Biochemist: The target is a 4Fe-4S Wbl-type domain-containing protein from Cryptosporangium: MTYSGYSRKQPPPIDPPPQARVRTYWRGCVQLWQAHQPDANGRCAACGRQGACPTLTAVDALLADALGKATD

The starting nanobody, numbered sequentially along its chain, is: EVQLVESGGGVVQPGGSLRLSCVASRISFRYSPMAWYRQTPGNQRDWLATILHDGTSMYADSVKGRFTVSRDNAKNTVYLQMNSLRPEDTALYYCRDVIRGYWGQGTLVTVSS

Modelled complex:
């Protein structure tokens, strides 16, 4: 499950799209999003955690927030 | 219900320092990114800083080097240390729980000689 809707099939663009309301942290979040993708065994490539990495979940939520995908 | 309460705002001279706090009523923000924003009248809220659960932090260029975000997960508290304050830092400062989408009520910082 993702907050942003981005996935490996539809990854976030490195530059913020026009609809992004908060643009300044976008590139950093995409870099972390890419670095924390699970490998073939389902482990986070950067931190080694099995399953959903907390860092990936956090930056996915930040990307969603920047797009205005409300969670309220 | 989760509520975020900011505190530590006040009036300070240019060049001064303030430390803002944001306390959650529950320990529910353990993995959520916590962010600080500020707002002046008639404008959108401006992002200032975000801190991840592991302490990784990101800053807007306008405050980098002057502001430091930190968190104490045991106390459900996030902090914003503001140094070298300028009159343009005058604003209502908000914390935000990014995953849940909550905002606090804000705490006012006035930088004036």
């Amino acid at each position: 499950m993702t907050y942003s809707g981005y996935s490996r099939k539809q990854p976030p663009p490195i530059d913020p799209p026009p609809q992004a309301r908060v643009r300044t942290y976008w590139r950093g979040c995409v870099q972390l999003w890419q670095a924390h993708q699970p490998d073939a065994n389902g482990r986070c490539a950067a931190c080694g955690r099995q399953g959903a990495c907390p860092t990936l979940t956090a930056v996915d939520a930040l990307l969603a927030d920047a797009l205005g995908k409300a969670t309220d | 219900e989760v509520q975020l309460v900011e505190s530590g705002g006040g009036v300070v001279q240019p060049g001064g320092s303030l430390r803002l706090s944001c306390v959650a009523s529950r320990i529910s923000f353990r993995y959520s990114p916590m962010a600080w924003y500020r707002q002046t009248p008639g404008n959108q809220r401006d992002w200032l800083a975000t801190i991840l659960h592991d302490g990784t932090s990101m800053y807007a260029d306008s405050v980098k080097g002057r502001f430091t975000v930190s968190r104490d997960n045991a106390k459900n508290t996030v902090y914003l240390q503001m140094n070298s304050l300028r009159p343009e830092d005058t604003a209502l400062y908000y914390c935000r729980d990014v995953i849940r989408g909550y905002w606090g009520q804000g705490t006012l910082v006035t930088v004036s000689s």

Structural biologist: Every structure here is predicted, and each verdict on binding comes from a computed assessment of the interface, not a measurement.

Biochemist: What does Thr50→Glu/His53→Lys do in the nanobody's CDR2?

Structural biologist: Predicted binding is reduced, and the variant cannot be placed reliably. Thr50 originally rests against target Leu62, and His53 against target Pro54 and Thr55. Charged side chains may suit these uncharged surfaces poorly.

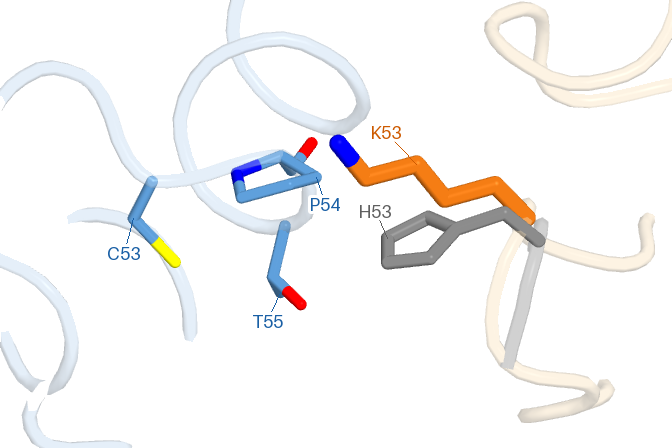
His53→Lys overlaid on the earlier pose near target Cys53, Pro54 and Thr55, with the old side chain gray, the new orange and the target blue. Dashes in these pictures mark polar contacts in a single prediction; the text follows the consensus of the predictions, so the two can differ.

Biochemist: And Pro33→Leu/Arg100→Lys?

Structural biologist: It ranks lower, with no dependable binding geometry. Pro33 in CDR1 sits against target Ala58 and Leu62, where leucine may be too bulky. Arg100 in CDR3 only grazes target Thr71 and Asp72.

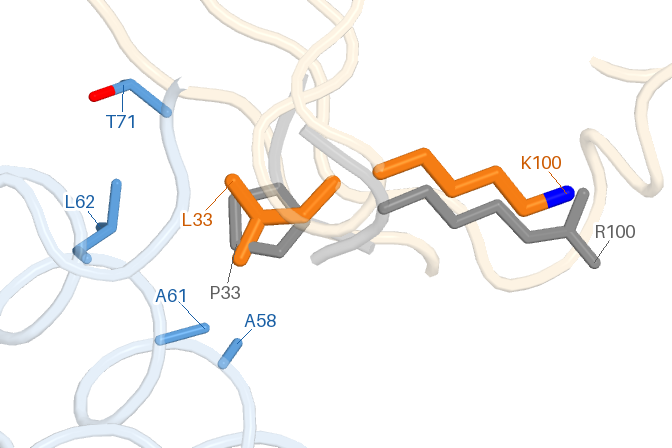
Pro33→Leu/Arg100→Lys with target Ala58, Ala61, Leu62 and Thr71.

Biochemist: How does His53→Phe/Ile99→Thr fare?

Structural biologist: Predicted binding drops, and the pose is uncertain. Phenylalanine removes His53's polar nitrogens beside target Thr55. Ile99 hydrogen-bonds to target Thr71 through the backbone, which threonine could also do, so that contact offers no explanation.

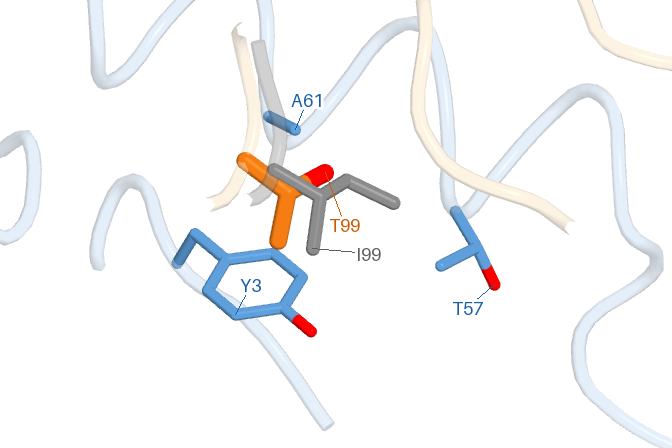
Ile99→Thr with target Tyr3, Thr57 and Ala61.

Biochemist: What about Ser28→Asp/Pro33→Ala/Ile99→Leu?

Structural biologist: This ranks below the start and lacks a trustworthy pose. Ser28 in CDR1 has no lasting target contact, while the other replacements shrink or reshape interface residues. Their effects cannot be separated.

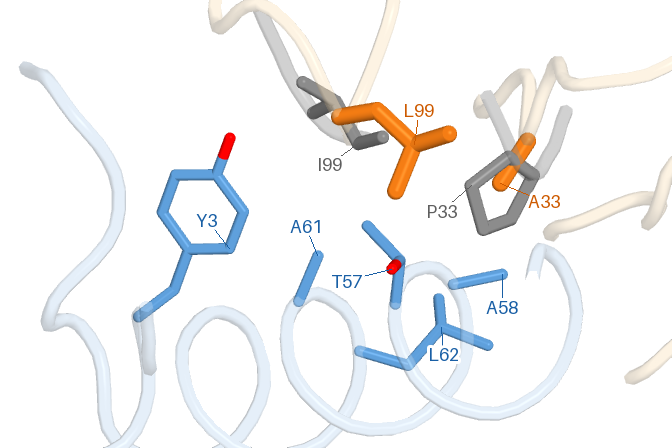
Ile99→Leu and Pro33→Ala with target Tyr3, Thr57, Ala58, Ala61 and Leu62.

Biochemist: Next is Leu52→Val/Arg100→His.

Structural biologist: Predicted binding is reduced, with no clear placement. Leu52 in CDR2 lightly brushes target Leu32, Ala58, Val59 and Leu62. Valine may fall short of that hydrophobic patch, though Arg100 changes too.

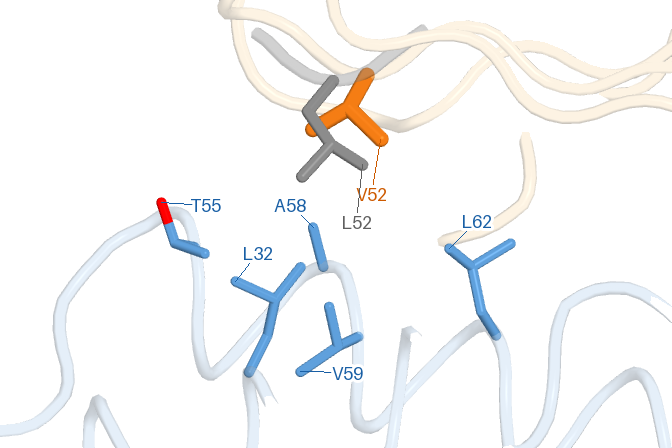
Leu52→Val with target Leu32, Thr55, Ala58, Val59 and Leu62.

Biochemist: And Pro33→Gly/Leu52→Glu?

Structural biologist: The variant ranks lower, its position on the target unresolved. Glycine leaves no side chain to meet target Leu62, and glutamate brings charge toward the same nonpolar patch. Either could be costly.

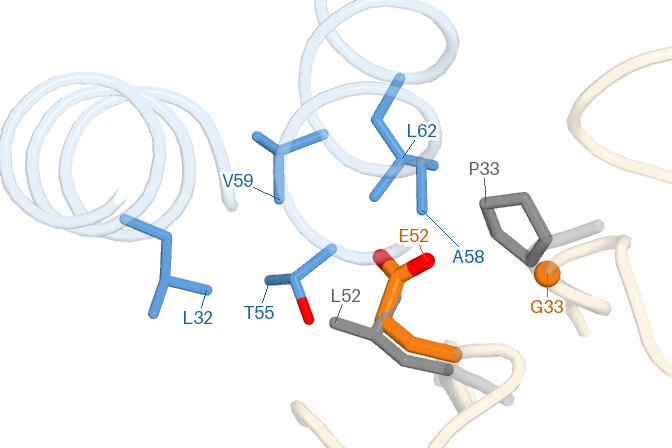
Leu52→Glu/Pro33→Gly overlaid on the earlier pose near target Leu32, Thr55, Ala58, Val59 and Leu62.

Biochemist: In CDR3, what comes of Arg96→Lys/Val98→Tyr?

Structural biologist: Predicted binding falls, and no reliable complex emerges. Arg96 forms a salt bridge with target Asp65, and Val98 nestles against target Ala61, Leu62 and Asp65. Lysine keeps the charge but lacks arginine's forked hydrogen-bonding tip, while tyrosine may crowd the helix.

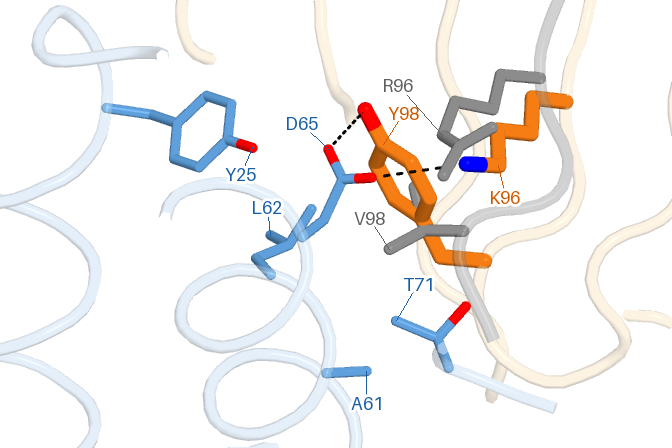
Val98→Tyr/Arg96→Lys with target Tyr25, Ala61, Leu62, Asp65 and Thr71.

Biochemist: How about Met58→Trp/Ile99→Val?

Structural biologist: Predicted binding is greatly improved, making this the running best. Met58 in CDR2 contacts target Tyr25 and Cys29; tryptophan keeps both and adds Gly28 and Leu32. Its broad ring plausibly lies well where glycine leaves the target helix open. Val99 retains the backbone hydrogen bond to target Thr71. The new packing points to tryptophan, but neither replacement appears alone.

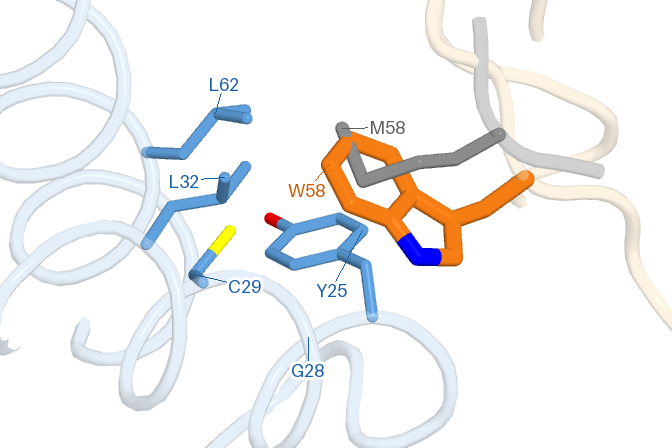
Met58→Trp with target Tyr25, Gly28, Cys29, Leu32 and Leu62.

Biochemist: From there, what does Ser32→Asn/Trp58→Met/Arg100→Asn do?

Structural biologist: It ranks far lower and has no convincing pose. Giving up tryptophan's wider coverage of the target helix probably hurts. Still, the start docks with methionine, so Arg100 or the normally noncontacting Ser32 in CDR1 may also matter.

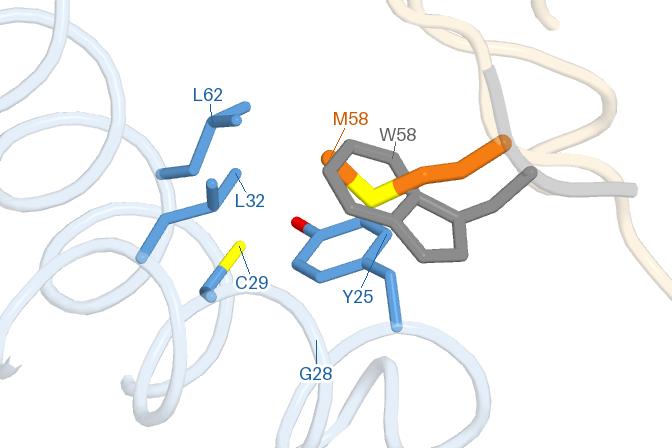
Trp58→Met with target Tyr25, Gly28, Cys29, Leu32 and Leu62.

Biochemist: And Arg96→Tyr/Arg100→Asn?

Structural biologist: Predicted binding is sharply reduced. Tyr96 hydrogen-bonds to target Asp65, but the salt bridge is gone. Asn100 still skims target Thr71 and no longer reaches Asp72. Both replacements remove positive charge near acidic residues, a likely cause.

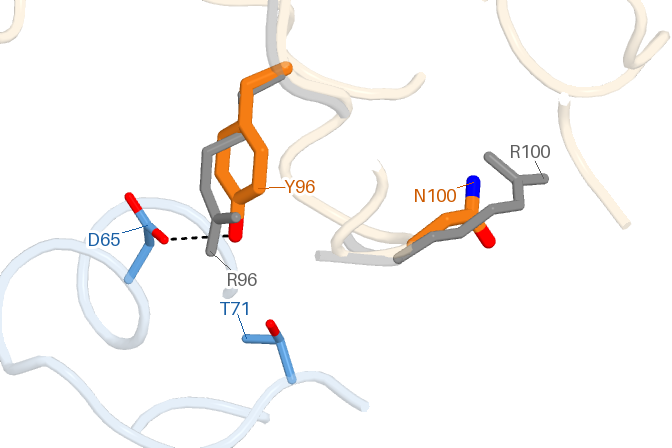
Arg96→Tyr/Arg100→Asn with target Asp65 and Thr71.

Biochemist: What happens with Pro33→Phe/Thr50→Ala?

Structural biologist: The ranking falls a long way, and the docking becomes uncertain. Both original residues lean on target Leu62. Phenylalanine may overfill one position while alanine leaves a gap at the other.

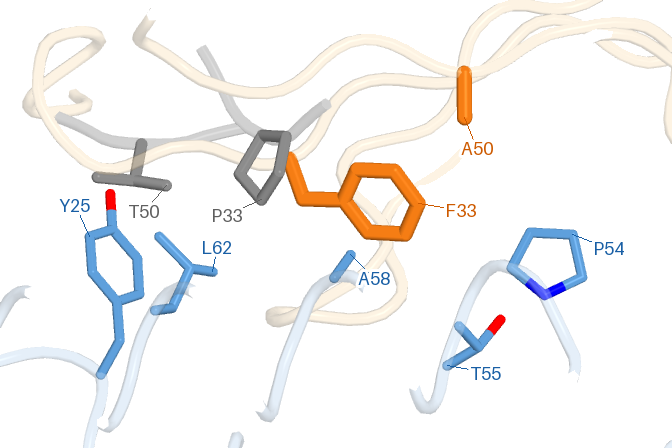
Pro33→Phe/Thr50→Ala with target Tyr25, Pro54, Thr55, Ala58 and Leu62.

Biochemist: What about Asp54→Ile/Tyr59→Ile in CDR2?

Structural biologist: This ranks higher and becomes the running best. Asp54 has no stable contact, whereas Ile54 just reaches target Thr55. Position 59 grazes target Thr24 either way, and Trp58 loses its packing against target Leu32. Removing a charge near nonpolar surface might help, but the contacts do not explain the gain.

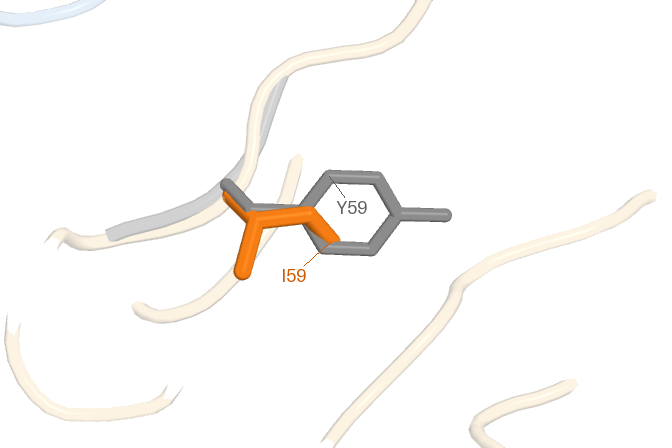
Tyr59→Ile, with no target residue close enough to be drawn.

Biochemist: Then Ile59→Pro/Gly101→Thr?

Structural biologist: Predicted binding is reduced. Pro59 keeps the faint contact with target Thr24, and Thr101 in CDR3 brushes target Asp72 as well as Thr71. Elsewhere, Leu52 gains packing against target Val59, while Val98 loses target Ala61. Both replacements restrict the backbone, which could disturb the fit.

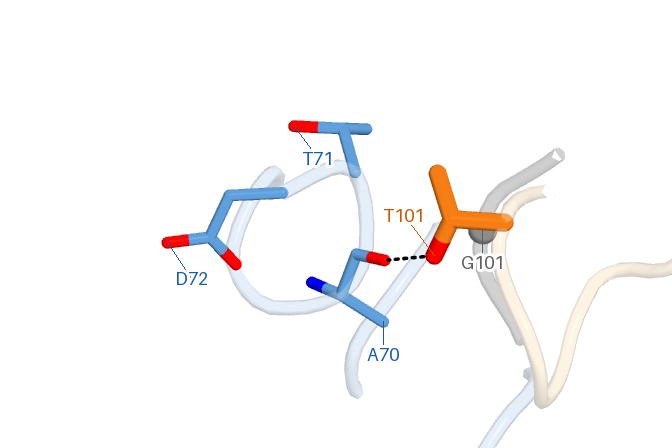
Gly101→Thr with target Ala70, Thr71 and Asp72.

Biochemist: And Ile54→Val/Gly101→Phe?

Structural biologist: It ranks lower. Val54 grazes target Thr55 as isoleucine does, and Phe101 adds packing against target Tyr3 and Ala70. However, His53 loses a hydrogen bond that it makes to target Thr55 in the running best, which may outweigh the added contact.

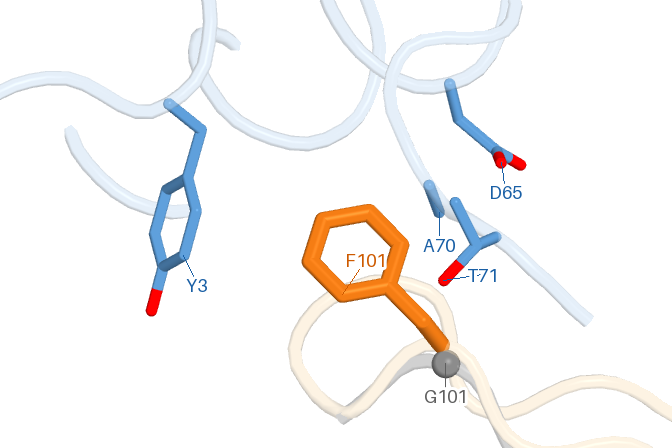
Gly101→Phe with target Tyr3, Asp65, Ala70 and Thr71.

Biochemist: How does Tyr31→Trp/Val98→Phe compare?

Structural biologist: Predicted binding is much reduced. Position 31 in CDR1 shifts from target Pro54 to Thr57 and Ala58, and Phe98 keeps target Leu62 and Asp65 but loses Ala61. Thr50 gains target Tyr25, while Trp58 loses target Cys29. The larger rings may push the nanobody out of its close fit.

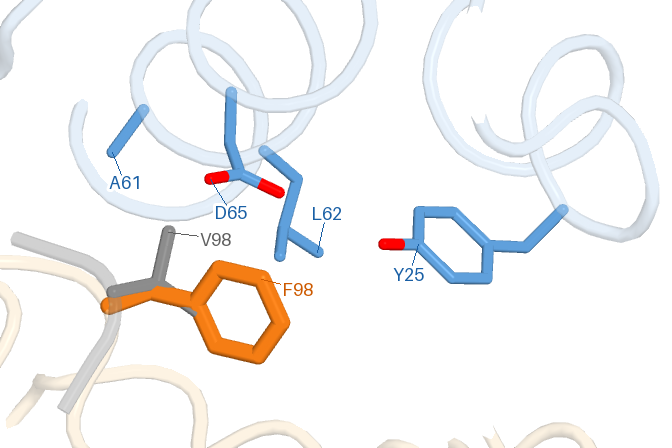
Val98→Phe with target Tyr25, Ala61, Leu62 and Asp65.

Biochemist: What does Tyr31→Met/Pro33→Ala/Ser57→Thr give?

Structural biologist: Predicted binding is improved, and all three carry forward into the running best. Met31 gives up target Pro54, Ala33 keeps target Leu62 but not Ala58, and CDR2 position 57 stays without a persistent contact. Val98 loses target Asp65, but Val99 gains packing against target Thr57 and Ala58 and a backbone hydrogen bond to target Tyr3. A slimmer CDR1 may let CDR3 settle closer, though no single replacement can be credited.

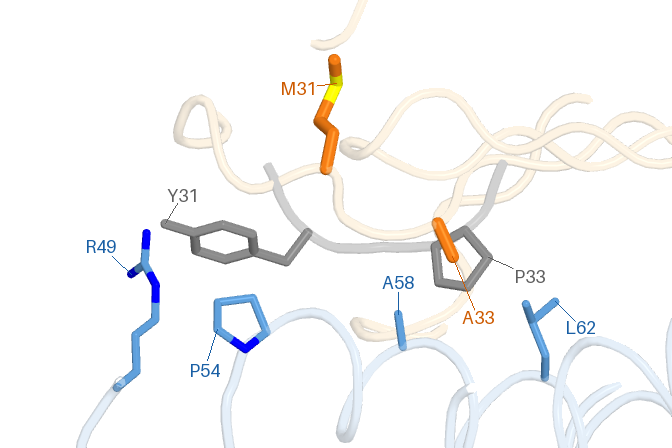
Pro33→Ala/Tyr31→Met with target Arg49, Pro54, Ala58 and Leu62.

Biochemist: And Thr50→Glu/Arg96→Leu?

Structural biologist: It ranks far lower, without a credible pose. Glutamate again puts charge where Thr50 meets target Leu62. Leucine cannot replace Arg96's salt bridge to target Asp65, and may also lose its packing against target Thr71. Either could account for the drop.

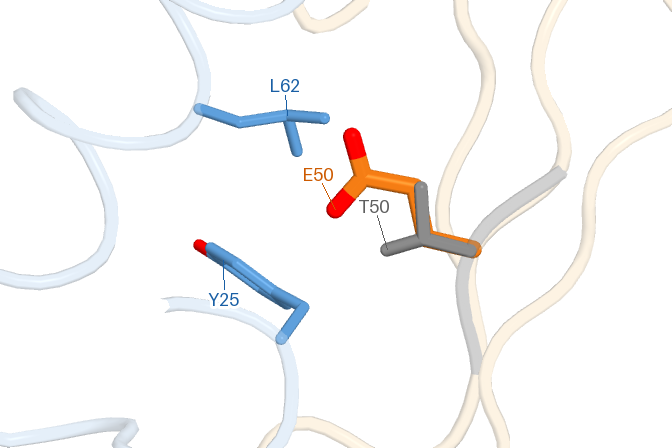
Thr50→Glu overlaid on the earlier pose near target Tyr25 and Leu62.

Biochemist: Which design ranks highest overall?

Structural biologist: The one carrying Tyr31→Met/Pro33→Ala/Asp54→Ile/Ser57→Thr/Met58→Trp/Tyr59→Ile/Ile99→Val. It ranks far above the start, with a confidently predicted interface. Its sequence is: EVQLVESGGGVVQPGGSLRLSCVASRISFRMSAMAWYRQTPGNQRDWLATILHIGTTWIADSVKGRFTVSRDNAKNTVYLQMNSLRPEDTALYYCRDVVRGYWGQGTLVTVSS

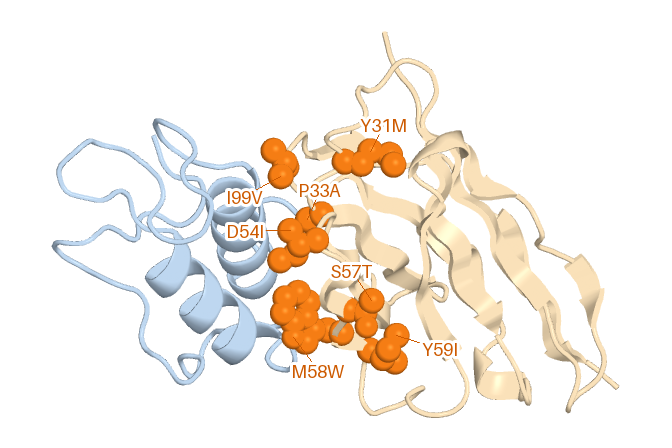
The final complex, with the target pale blue, the nanobody pale orange and side chains that differ from the start as orange spheres.

Biochemist: So what does this target want from a binder?

Structural biologist: The predictions favor close, largely nonpolar packing on its helices, supported by a salt bridge. A broad aromatic, Trp58, covers target Tyr25, Gly28 and Cys29, and Ile54 now meets target Leu32. Compact Ala33, Thr50 and Val98 surround target Leu62, while His53 rests on target Pro54 and Thr55. Arg96 supplies the positive charge for target Asp65. Small, hydrophobic Val99 fits against target Thr57 and Ala58, its backbone bonding to target Tyr3. From the framework, Trp47 lies against target Val22, Thr24 and Tyr25, and Trp103 against target Thr71. One possible liability remains in Arg30, which sits near the like-charged target Arg49.

Since replacements always come in groups, the cautions are inferences. The predictions disfavor charge at nanobody positions 50, 52 and 53, bulk at 33 and 98, and replacing Arg96, Arg100 or Gly101. Extra contacts at the edge seem not to help when the central ones suffer.